# Side-chain swaps in a minibinder against a DUF1330 protein

The starting design was a helical, 76-residue minibinder set against a mostly helical face of a DUF1330 domain-containing protein from Pseudomonadota. All structures and binding outcomes were computed, and none was measured.

Target sequence: MSAYVVMIRDRINDNTELETYRHMAPRAREGHAVTSLASYGALEVLEGAPADGVVILQFPSMEDARRWYDSPYYQAARAHRRLAADYRVLIVDGVADTNGTAH

Starting binder sequence: QLNVEKTAELMMEEFEGMSEEELEAFIRRTIRSARREASTPFGRRDLRLTKEILLRIAEKRFGERGREIFERALAA

Computed backbone of the complex, before any changes:
Amino acid sequence: MSAYVVMIRDRINDNTELETYRHMAPRAREGHAVTSLASYGALEVLEGAPADGVVILQFPSMEDARRWYDSPYYQAARAHRRLAADYRVLIVDGVADTNGTAH
Amino acid sequence: QLNVEKTAELMMEEFEGMSEEELEAFIRRTIRSARREASTPFGRRDLRLTKEILLRIAEKRFGERGREIFERALAA
Repeated sequence: MSAYVVMIRDRINDNTELETYRHMAPRAREGHAVTSLASYGALEVLEGAPADGVVILQFPSMEDARRWYDSPYYQAARAHRRLAADYRVLIVDGVADTNGTAH
Repeated sequence: QLNVEKTAELMMEEFEGMSEEELEAFIRRTIRSARREASTPFGRRDLRLTKEILLRIAEKRFGERGREIFERALAA
């Protein structure tokens, strides 16, 4: 059963910190079973609060997603991300194997 | 599980060239960000862990003066 990290960037506050985060974040994925499903591609906000970027990462499990999030490399990058922009970050369990690819 | 010590070690490499004033400003900004999220159980734990990481960075960089820098940043 897959799990997903959804990162929604609502607003950029500091481009210098954002550049630092952009350079660090790829390294934080090394050693983790992670697949990028969306990474700041074109988006359209149909309802709700504004957002200017979305990342969706797929992991084999909630535990794997949390291990990545809590990893020292990601936490070091996150220190810059939290200053760079206003984000909402969540981990969500995938659907059971009924009509999708979540497993 | 977040590894405070390893996280602080990795971040220390980034701060080797930072002055006391620059580190204090970074701590202040980071704590303010964490406080904004501290209305949930996760946010409260995150604030606590963030403080632990930042204190270790400050102490590793400047020793006892690092603790003073950290306390000053918290008071702001």

The binder's opening loop and first helix ran along target residues P72 to H80, with binder E14 hydrogen-bonding to H80. From the second helix, F26 and R29 touched target L83, and R29 paired with target D14. From the third, D46 formed salt bridges with target R78 and R82. Each step modified the parent sequence, meaning the best design up to that point.

## 1. K6Y and D46K

Together, K6Y and D46K ranked far worse than the start. The binder shifted pose: Y6 left target P72 for E17 and H80, while K46 traded the salt bridges for target Y73 and the E30 backbone. Repulsion between lysine and the target arginines was a plausible cause, though neither swap was isolated.

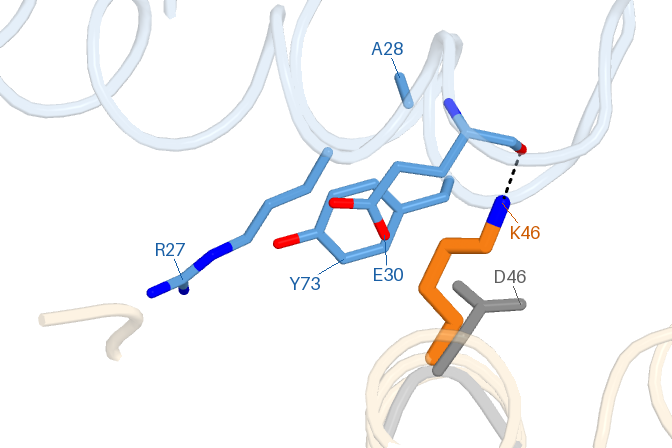
D46K with target R27, A28, E30 and Y73, the old binder overlaid on the new pose (old side chain gray, new orange, target blue). Dashes in these pictures mark polar contacts in a single prediction; some don't hold up in repeat predictions, and the text doesn't count them.

## 2. F42E

Predicted affinity was much lower with F42E. The phenylalanine had rested against target R66 and Y69, and the variant could not be placed reliably. A charged carboxylate may have been a poor substitute for an aromatic ring there.

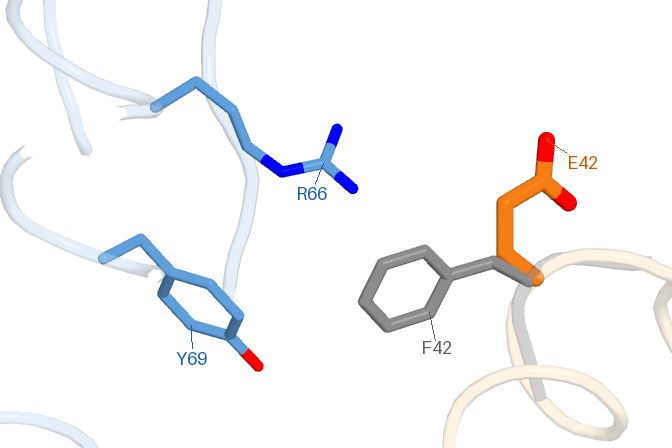
F42E overlaid on the parent's pose, with target R66 and Y69.

## 3. K6E and P41S

Pairing K6E with P41S was predicted to diminish binding sharply. E6 still touched target P72, and position 41 made no lasting contact before or after. Binder R45 moved away from the like-charged target R66, ordinarily a benefit, so the contacts did not explain the loss.

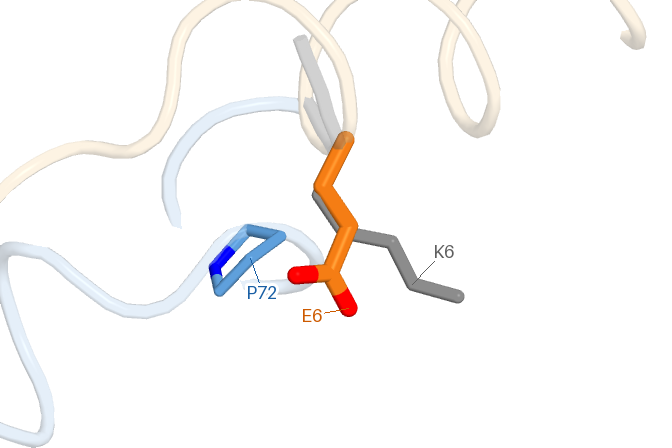
K6E beside target P72.

## 4. M11E and R29K

With M11E and R29K, predicted binding was far weaker. M11 had covered target A76 and A79, and R29 had paired with target D14. No dependable pose emerged. Burying a charge against alanines, altering the salt bridge, or both could have been responsible.

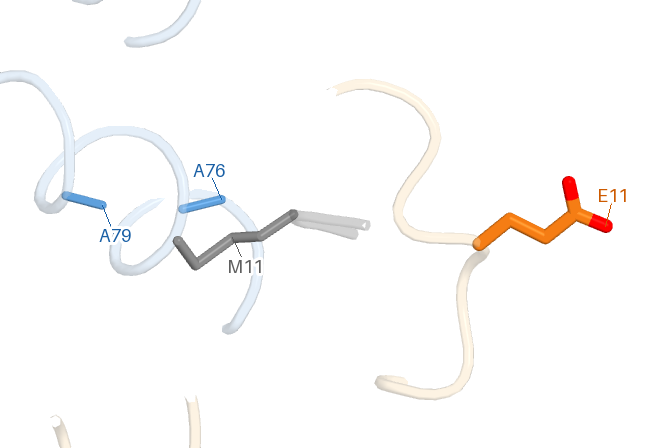
M11E superposed on the parent's pose, with target A76 and A79.

## 5. E52A

The single swap E52A ranked far worse. Neither side chain consistently touched the target, which left the result unexplained by contacts. An effect within the binder's own fold was one possibility.

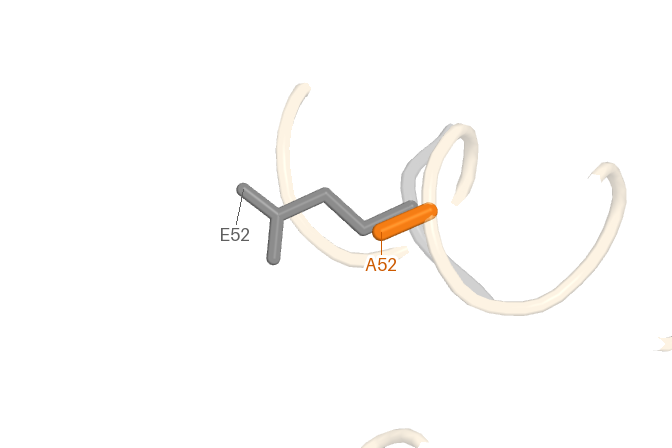
E52A, with no target residue near enough to draw.

## 6. T7Y and L10F

Combining T7Y and L10F gave much lower predicted affinity. T7 had lain against target Q75, and L10 against target P72 and Y73. The variant's placement was uncertain, perhaps because the added rings left the first helix too bulky to sit close.

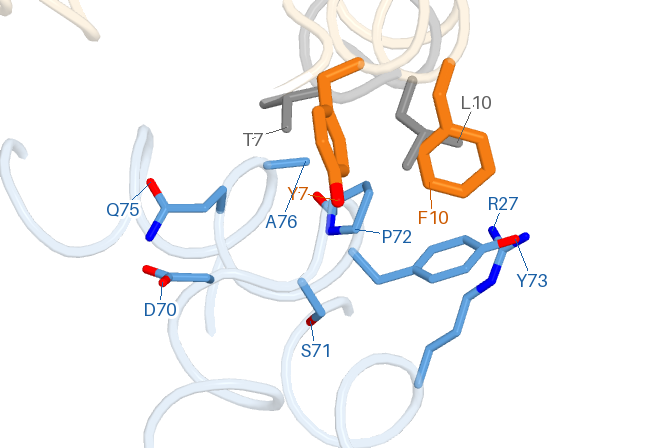
T7Y and L10F overlaid on the parent's pose, with target residues including P72, Y73, Q75 and A76.

## 7. V4I and P41E

The variant carrying V4I and P41E ranked far worse. Neither position engaged the target steadily in either design, yet binder E14 lost its hydrogen bond to target H80. Proline restricts the backbone, so its removal may have acted indirectly here and in step 3, although another swap accompanied it each time.

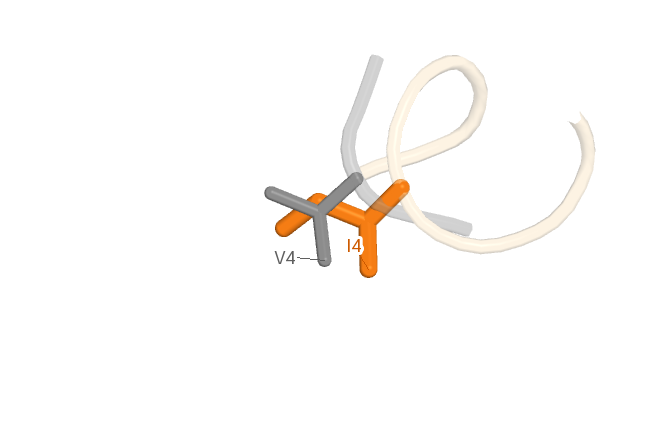
V4I, with no target residue within drawing range.

## 8. A34W

A34W was predicted to diminish binding greatly. The alanine had only grazed target R82, whereas the tryptophan met target R67, S71 and P72 in a different pose. The large indole ring probably did not fit the original arrangement.

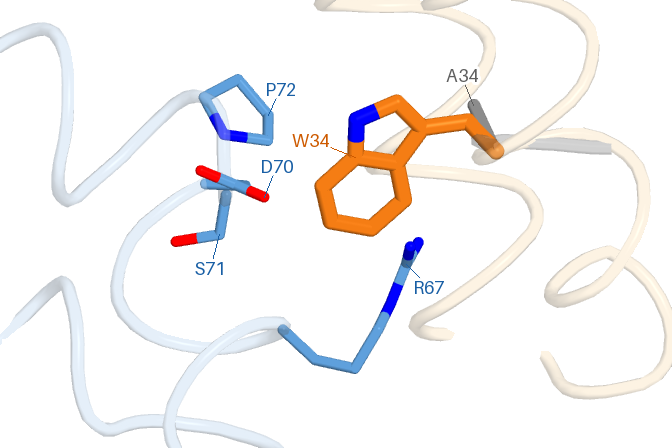
A34W with target R67, D70, S71 and P72, the old binder overlaid on the new pose.

## 9. L2V and I57V

Predicted binding was stronger with L2V and I57V, and both entered the parent sequence. V2 kept the contact with target Q75 and added D70, while position 57 still had no steady target partner. Binder F26 also gained contact with target A79 and H80. The smaller side chains may have let the helices settle closer, but their contributions could not be separated.

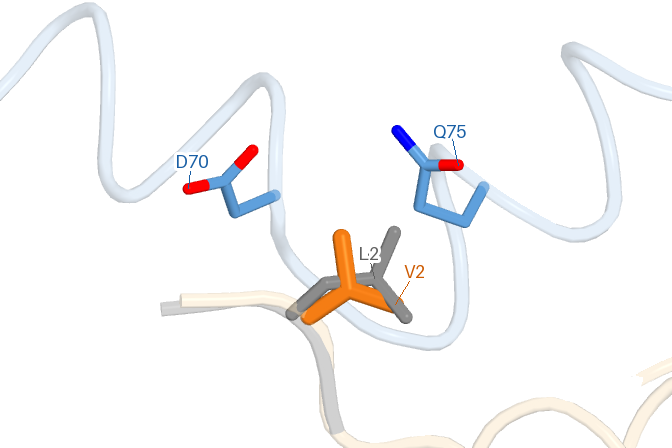
L2V beside target D70 and Q75.

## 10. D46R

Against the new parent sequence, D46R ranked far worse. An arginine replaced the acidic partner of target R78 and R82, and no reliable complex was obtained. As in step 1, a positive charge seemed ill suited to this basic patch.

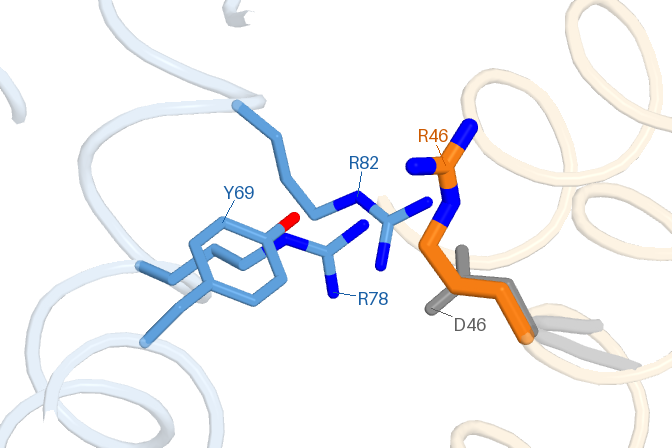
D46R overlaid on the parent's pose, with target Y69, R78 and R82.

## 11. F26L and D46E

Predicted affinity fell steeply with F26L and D46E. F26 had spanned target A79, H80 and L83, and D46 had bridged target R78 and R82; the variant's position was unresolved. Leucine offers less surface, and glutamate holds the same charge farther from the backbone, so either might have spoiled the fit.

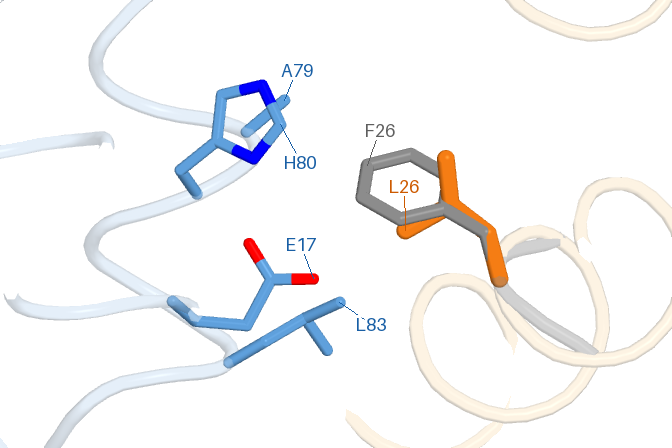
F26L superposed on the parent's pose, with target E17, A79, H80 and L83.

## 12. E14K and F26I

E14K with F26I gave weaker predicted binding. K14 lay against target T20, M24 and H80 but lacked glutamate's hydrogen bond to the histidine. I26 kept target L83 while losing A79 and H80. Both swaps thus removed an interaction with target H80, a possible reason for the decline.

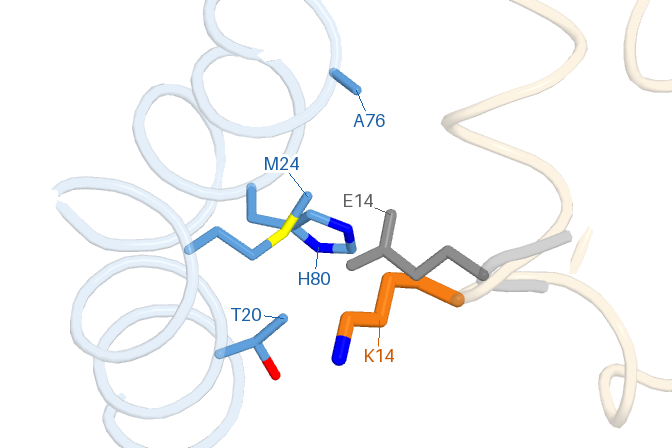
E14K among target T20, M24, A76 and H80.

## 13. F42Y

F42Y left predicted affinity about unchanged and was not kept. In this parent, F42 only brushed target Y69, and the tyrosine made no persistent contact. Set beside step 2, this suggested that an uncharged ring mattered more than that particular contact.

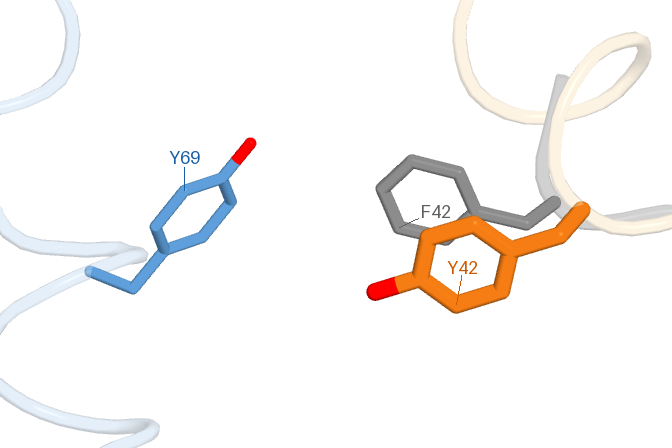
F42Y with target Y69.

## 14. Q1Y and T7F

Introducing Q1Y and T7F made predicted binding much weaker. The Q1 backbone had hydrogen-bonded to target D70, and T7 had touched target Q75. As in step 6, a variant with a ring at position 7 had no trustworthy pose, which hinted at crowding without isolating it.

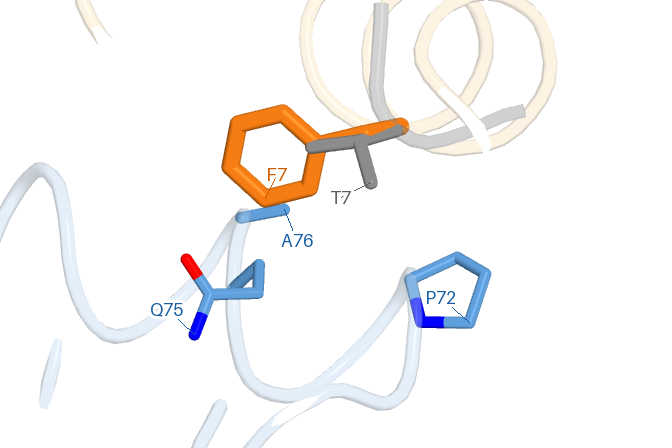
T7F overlaid on the parent's pose, with target P72, Q75 and A76.

## 15. T30F

T30F ranked far worse. The threonine had scarcely reached target R82 and L83, while the phenylalanine pressed against target A79 and R82. Meanwhile, binder E14 lost its hold on target H80, and binder F26 lost target A79. The new ring apparently made its contacts at the expense of more useful ones.

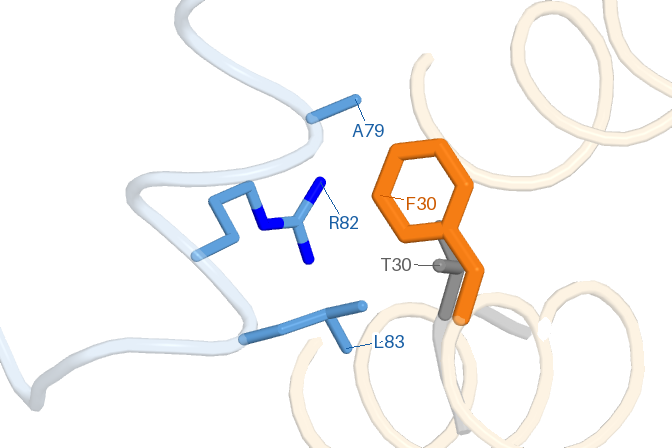
T30F beside target A79, R82 and L83.

## 16. V2Q

Predicted affinity was far lower after V2Q. Glutamine did not maintain valine's contacts with target D70 and Q75, although binder N3 now touched target P72. A compact, nonpolar side chain seemed to seat this loop better than a flexible, polar one.

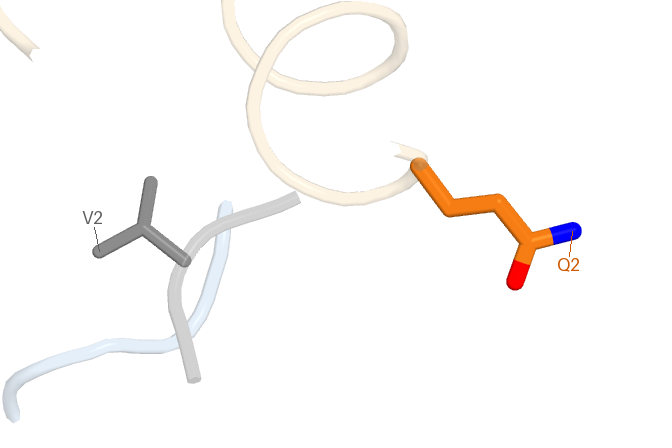
V2Q with the old binder overlaid on the new pose and no target residue close enough to draw.

## 17. L10V

L10V was predicted to boost binding and joined the parent sequence. Valine retained leucine's contacts with target P72 and Y73 and added A76. The shorter side chain may have allowed the first helix to fit more snugly against this largely nonpolar surface.

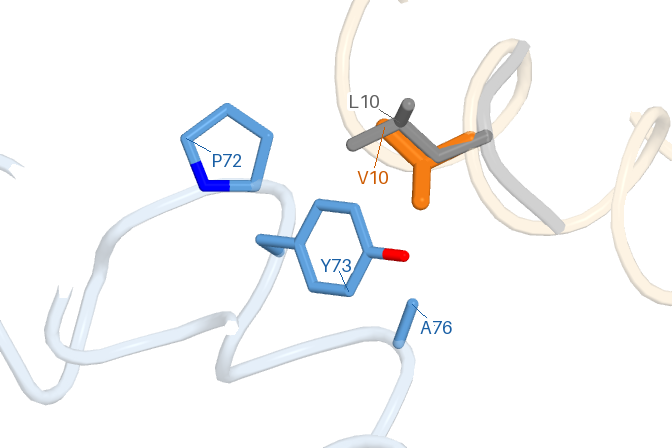
L10V with target P72, Y73 and A76.

## 18. K6E

On its own, K6E ranked about level with the parent sequence and was not adopted. Both side chains touched target P72, and a new salt bridge between binder E37 and target R82 brought no evident gain. This pointed toward P41S as the liability in step 3, though the parent had since changed.

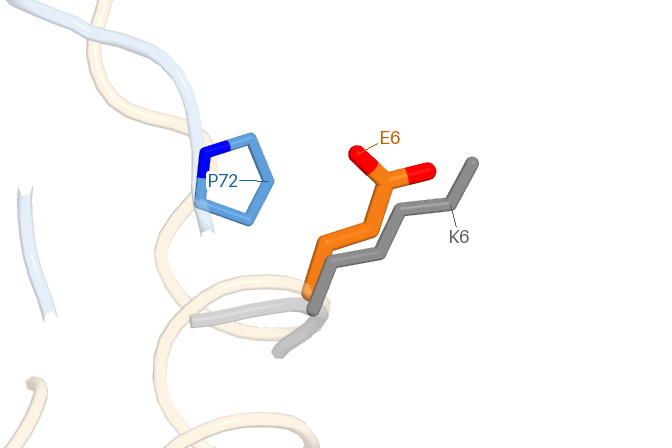
K6E next to target P72.

## The final design and what the predictions favored

The best design came from step 17 and carried L2V, L10V and I57V. It ranked far better than the start, and its interface was modelled with confidence.

Final binder sequence: QVNVEKTAEVMMEEFEGMSEEELEAFIRRTIRSARREASTPFGRRDLRLTKEILLRVAEKRFGERGREIFERALAA

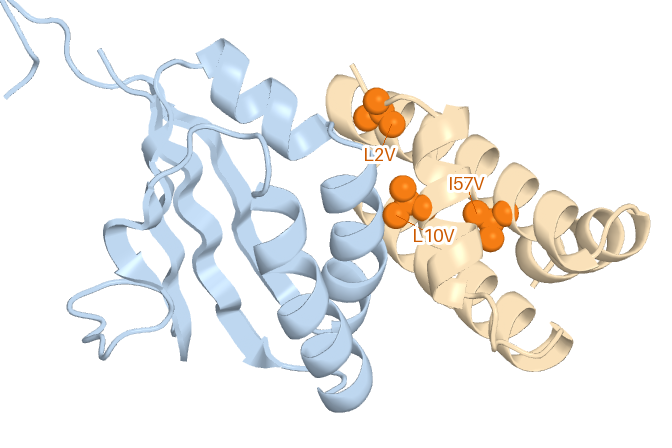
The final complex, with the target pale blue, the binder pale orange and side chains differing from the start as orange spheres.

Along target D70 to A76, the predictions favored compact side chains: valine at binder positions 2 and 10, with T7 and the nonpolar M11 retained. Position 6 accepted either charge. Around target H80, the preferred design used binder E14 as a hydrogen-bond partner, alongside the aromatic F15 and F26. Complementary polar groups completed the interface, with binder R29 facing target D14, binder D46 facing target R78 and R82, and binder T50 hydrogen-bonding to R82. Either phenylalanine or tyrosine served at binder position 42.

The predictions disfavored a positive charge at binder position 46, glutamate at 42, glutamine at 2 and large rings at 30 or 34. Paired swaps raised more tentative cautions against rings at 7, a charge at 11, lysine at 14 and loss of the ring at 26. The predictions also favored keeping binder E52, and possibly P41, even though neither made steady contact with the target.